# Designing a minibinder against a Brevibacillus OsmC-like protein

The target is an OsmC-like protein from Brevibacillus.

Target sequence: MQFTQMNQNLQTTLPYGNLTISSDRQQGFKPIDLLVSAIAGCSQIVFTRILEKKRISYNSLTLHVDAVQSENAPNPLTKISLIYTITGSDLVQEKLDKALRLVPPNCTIIQSLHPNTEVVEQVIISKA

Starting minibinder: SNFDLDRVRRRMERLGEADLPLDALNVGLDGFDRLYAELGDPRASDREREEIERLIDALFQVMAEVAAGVMARRAARAAANG

Every verdict on binding here comes from a computed assessment of a predicted structure, and nothing is measured.

## Helix 2 and the target's Arg49 to Arg55 stretch

The first variant combines L25F and D33R in binder helix 2. In the starting design, our incumbent, Leu25 rests against target Ile50 and Asn106, while Asp33 forms salt bridges with target Lys53 and Arg55. The pair is predicted to be strongly deleterious and is set aside. No reliable bound arrangement emerges. Crowding at position 25 and charge repulsion at 33 are both plausible, but this variant cannot separate them.

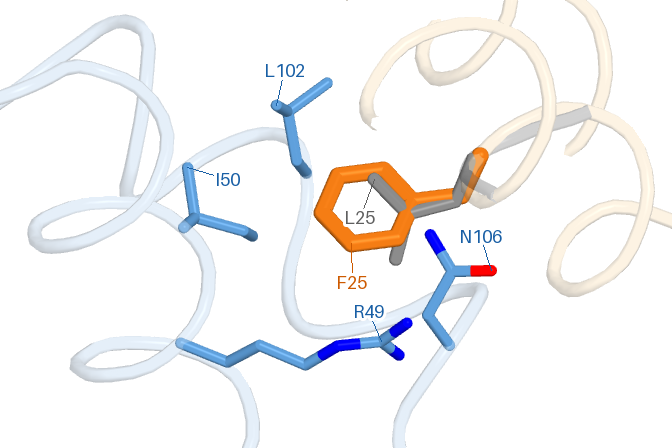
L25F overlaid on the earlier design's pose near Arg49, Ile50, Leu102 and Asn106, with the old side chain gray, the new one orange and target residues blue. Throughout, dashed lines are the polar contacts of just the one model drawn; only those that persist from model to model count as bonds in the text.

Y36L replaces a binder tyrosine that lies against target Lys54 and Arg55 and hydrogen-bonds to the Lys54 backbone. The variant ranks far lower, and its placement on the target is uncertain. Leucine has neither the ring nor the hydroxyl, so it probably cannot reproduce either interaction.

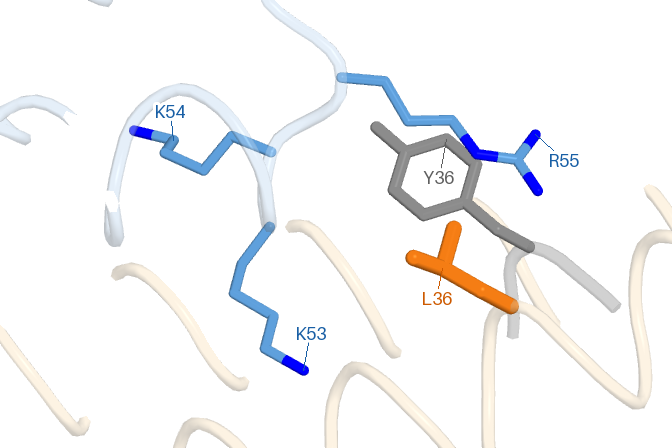
Y36L beside target Lys53, Lys54 and Arg55.

G40D adds a side chain where the binder has no stable contact with the target. This substitution is expected to enhance affinity, and the variant becomes the incumbent. Asp40 forms a salt bridge with target Arg55, which likely helps by extending charge pairing along this basic stretch.

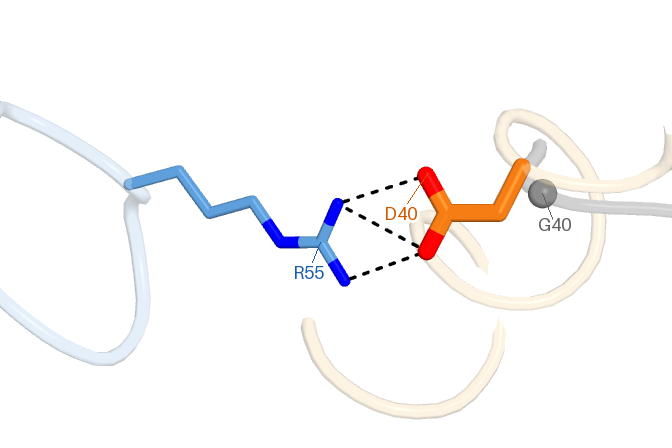
G40D near target Arg55.

F32Q removes a binder ring that leans on target Lys53 and Lys54. A large loss of affinity is predicted, with no well-defined complex. Lysine carries a long hydrocarbon stem beneath its charge, and phenylalanine presumably covers these stems better than polar glutamine does.

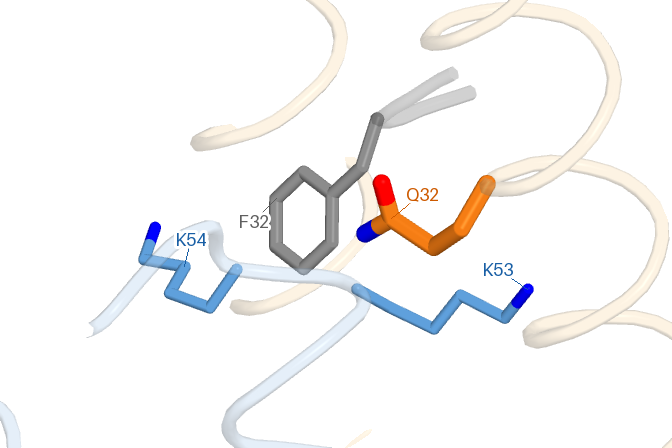
F32Q next to target Lys53 and Lys54.

F32K exchanges the same ring, against the same target lysines, for a positive side chain. It ranks far below the incumbent and cannot be positioned reliably. Repulsion may contribute, but lost nonpolar packing would explain both substitutions at this position.

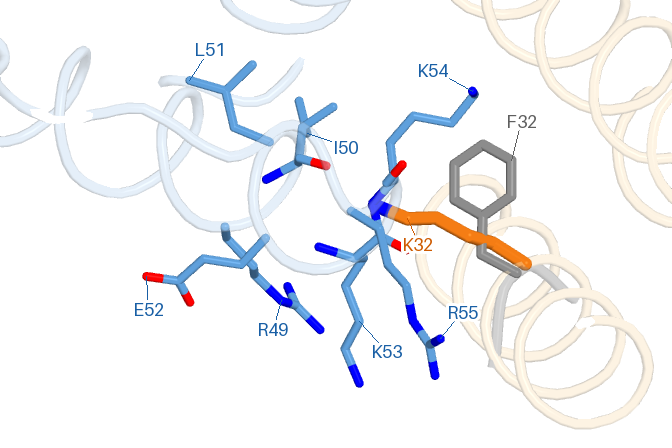
F32K overlaid on the earlier design's pose, along target Arg49 through Arg55.

## Polar positions near the target's basic side chains

D57G, in binder helix 3, removes an aspartate that only grazes target Lys54 and Lys95. The change is predicted to be deleterious. Gly57 makes no lasting contact, and the cost may reflect weaker electrostatic attraction or glycine's tendency to destabilize a helix.

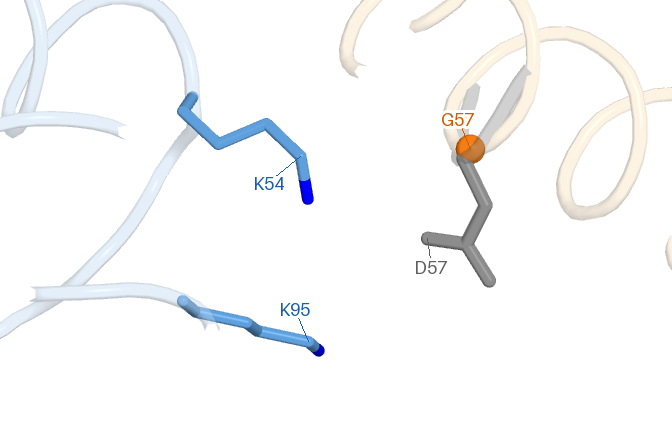
D57G with target Lys54 and Lys95.

In helix 2, N26W replaces an asparagine that hydrogen-bonds to target Arg49. The variant falls far down the ranking and has no convincing binding mode. Tryptophan lacks the amide oxygen that can accept a bond from arginine, and its bulk may also be hard to accommodate.

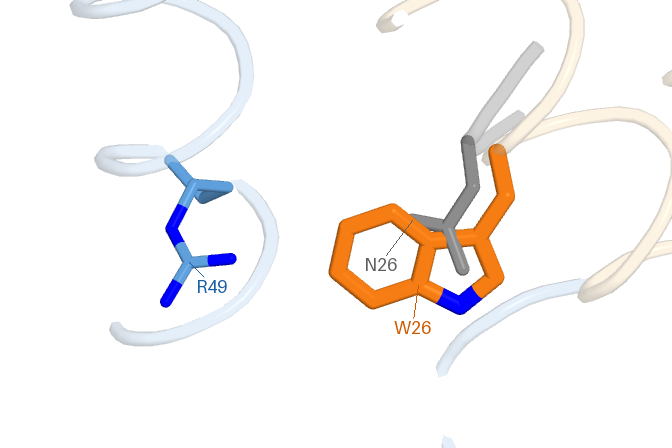
N26W beside target Arg49.

## Helix 3 and the target's Lys98 to Gln111 surface

M71E alters a binder methionine that sits against target Pro104 and Pro105. It is expected to reduce affinity. Glu71 still touches Pro105 but loses Pro104, suggesting that a carboxylate is a poorer partner for the nonpolar proline rings.

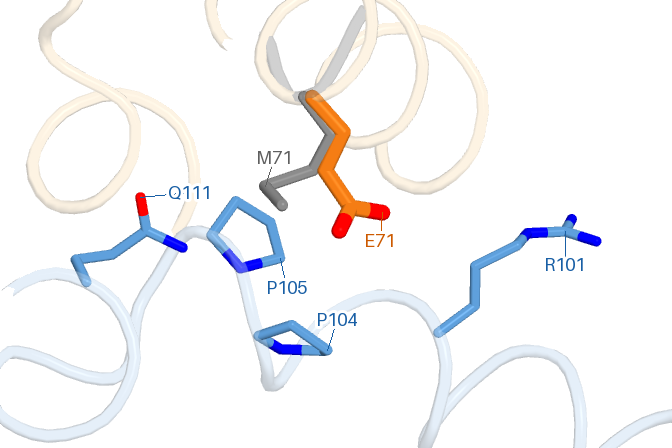
M71E among target Arg101, Pro104, Pro105 and Gln111.

M71K puts the opposite charge in place of that proline-facing methionine. The predicted penalty is severe, and the binder's position becomes uncertain. Since both charges fare poorly, the site probably prefers a nonpolar group, and the target's nearby basic residues may further disfavor lysine.

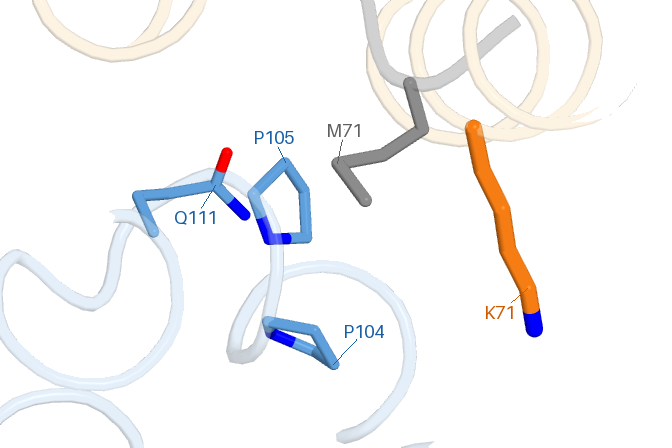
M71K near target Pro104, Pro105 and Gln111.

The next variant pairs A64V with G82Q. Binder Ala64 touches target Lys98, whereas the terminal Gly82 has no regular partner. The variant ranks higher, and both substitutions join Asp40 in the incumbent. Val64 still meets Lys98, Gln82 makes no consistent contact in this model, and binder Tyr36 gains a further hydrogen bond to target Lys54. Fuller packing by valine is a reasonable explanation, although neither substitution can be credited alone.

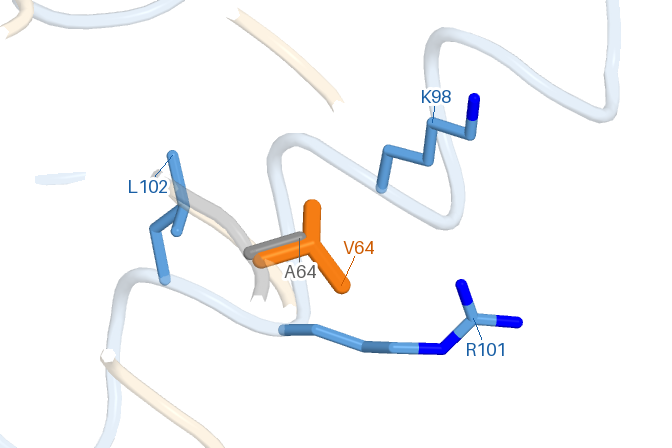
A64V with target Lys98, Arg101 and Leu102.

## Contacts around target Ile50, Lys54 and Gln111

I56Y and R74V are made together. Binder Ile56 lies against target Lys54, and binder Arg74 hydrogen-bonds to target Gln111. The combination is predicted to be highly deleterious and yields no dependable complex. An oversized ring at 56, the lost bond at 74, or both could be responsible.

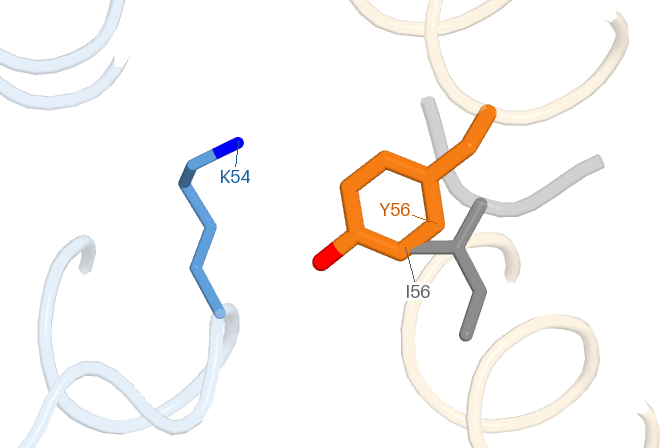
I56Y beside target Lys54.

L25F now appears alone, replacing the binder leucine that contacts target Ile50 and Asn106. It ranks far lower than the incumbent. Phe25 keeps those partners and also reaches target Leu102, but binder Ile56 loses its contact with target Lys54. The larger ring may shift the way the binder sits. Because L25F is so costly by itself, the first variant tells us little about D33R.

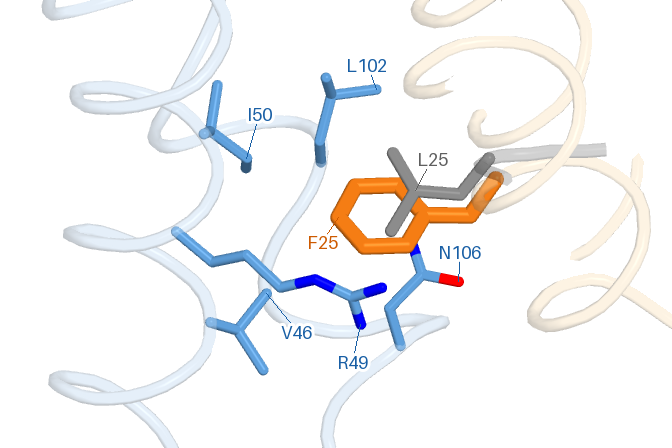
L25F among target Val46, Arg49, Ile50, Leu102 and Asn106.

R74G removes the binder side chain that bonds to target Gln111. The substitution is predicted to be neutral, and the incumbent keeps Arg74. Gly74 has no persistent contact, so the bond apparently contributes little. This points toward I56Y as the liability in the earlier pair, though valine and glycine need not behave alike at 74.

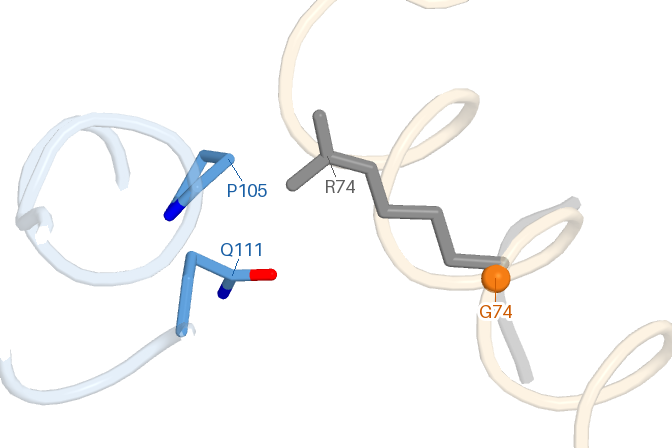
R74G near target Pro105 and Gln111.

## The target's Leu102 and proline patch

M71W places a large aromatic group where the binder's methionine meets target Pro104 and Pro105. The variant ranks lower. Trp71 retains both prolines and adds target Ile110 and Val119, while binder Ala67 and Arg74 gain contacts with target Pro105 and Pro115, respectively. These contacts do not explain the decline: a broader interface need not rank higher.

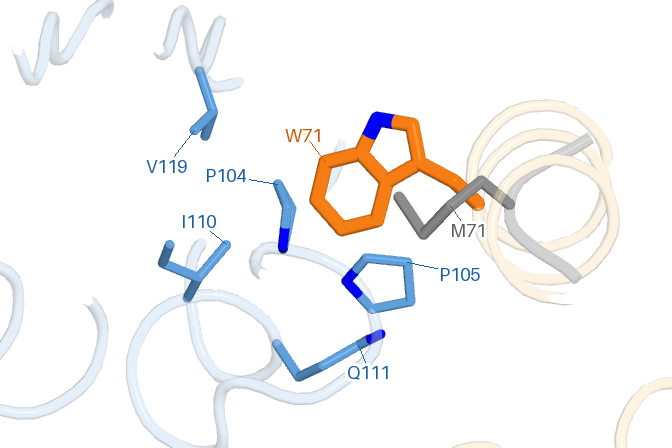
M71W with target Pro104, Pro105, Ile110, Gln111 and Val119.

A67R lengthens a small binder side chain that rests on target Leu102. Affinity is expected to drop sharply. Arg67 touches target Arg101, Leu102 and Pro105 and hydrogen-bonds to the Arg101 backbone, but binder Phe60 loses target Lys95 and binder Met71 loses target Pro104. Fitting arginine here seems to disturb the surrounding packing, and it also brings like charges together.

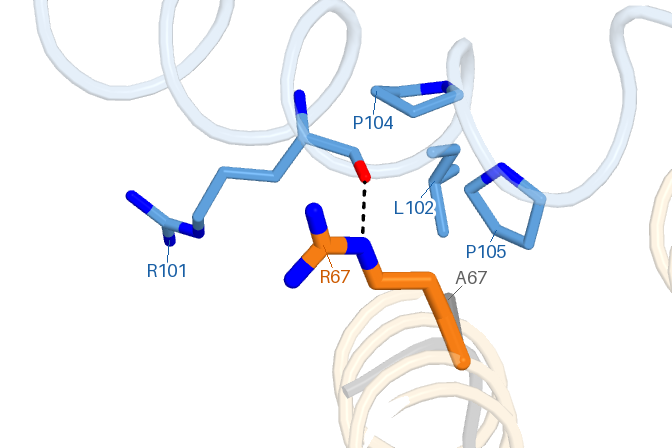
A67R among target Arg101, Leu102, Pro104 and Pro105.

## Contacts around target Arg49, Pro105 and Asn106

L29Q changes a helix 2 leucine that lies along target Arg49 and Lys53. It is predicted to be very deleterious, leaving the bound orientation unresolved. As at position 32, the hydrocarbon portions of the target's basic residues appear to favor a nonpolar neighbor.

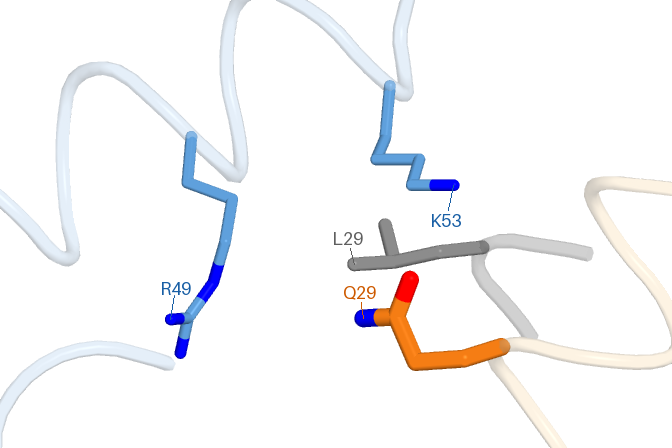
L29Q beside target Arg49 and Lys53.

L22T alters a binder residue whose backbone hydrogen-bonds to target Asn106. The substitution is predicted to be beneficial and passes into the incumbent. Thr22 preserves the backbone bond and adds a side-chain bond to the same asparagine, which probably accounts for the gain.

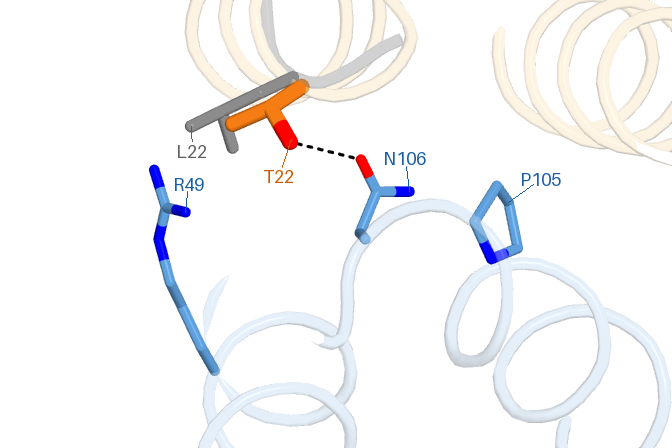
L22T with target Arg49, Pro105 and Asn106.

M71F substitutes a phenyl ring for the binder's flexible thioether against target Pro104 and Pro105. This variant ranks below the incumbent. Phe71 holds no stable contact, and a hydrogen bond that the incumbent now makes from Gln82 to target Asn116 disappears. Given the tryptophan result, rigid rings may suit this site less well than methionine does.

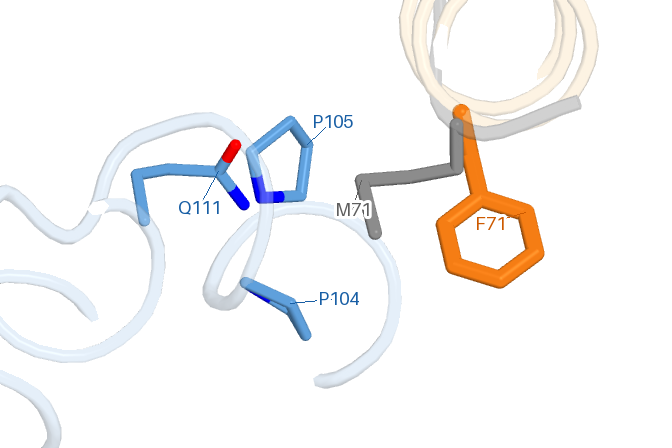
M71F near target Pro104, Pro105 and Gln111.

## The interface as a whole

The best design carries L22T, G40D, A64V and G82Q. It ranks far above the starting design, and its interface is predicted with confidence.

Final sequence: SNFDLDRVRRRMERLGEADLPTDALNVGLDGFDRLYAELDDPRASDREREEIERLIDALFQVMVEVAAGVMARRAARAAANQ

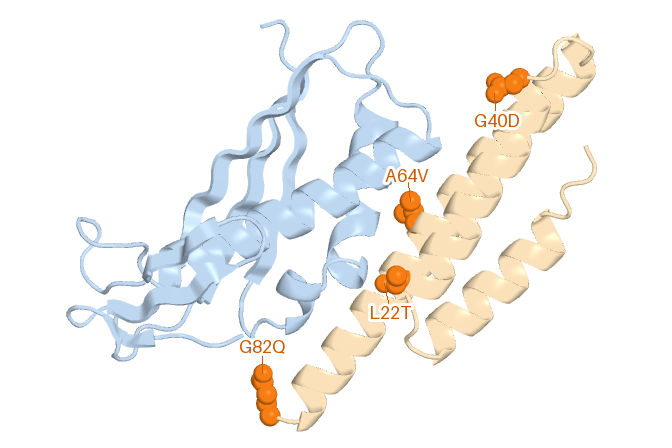
The final complex, with the target pale blue, the binder pale orange and side chains that differ from the start as orange spheres.

The predictions favor a binder that covers the stems of the target's basic residues with nonpolar groups while pairing with their charged tips. On binder helix 2, Leu29, Phe32 and Tyr36 provide the cover, with tyrosine also bonding to target Lys54. Asn26 bonds to target Arg49, and the acidic Asp33 and Asp40 pair with target Lys53 and Arg55, although position 33 is never varied alone. Near target Asn106, the models prefer a small hydrogen-bonding threonine at binder position 22 and leucine over phenylalanine at 25.

On helix 3, they favor aspartate over glycine at 57, a small residue at 67 against target Leu102, and flexible, nonpolar methionine at 71 against the target's prolines. Binder Ile56, Phe60, Met63 and Val64 supply further hydrophobic contact, though their individual contributions are untested, and the Arg74 side chain appears dispensable.

The predictions disfavor polar or charged replacements at binder positions 29, 32 and 71, shortening Tyr36 to leucine, and bulky side chains at 25, 26, 67 and 71, even when these reach more of the target.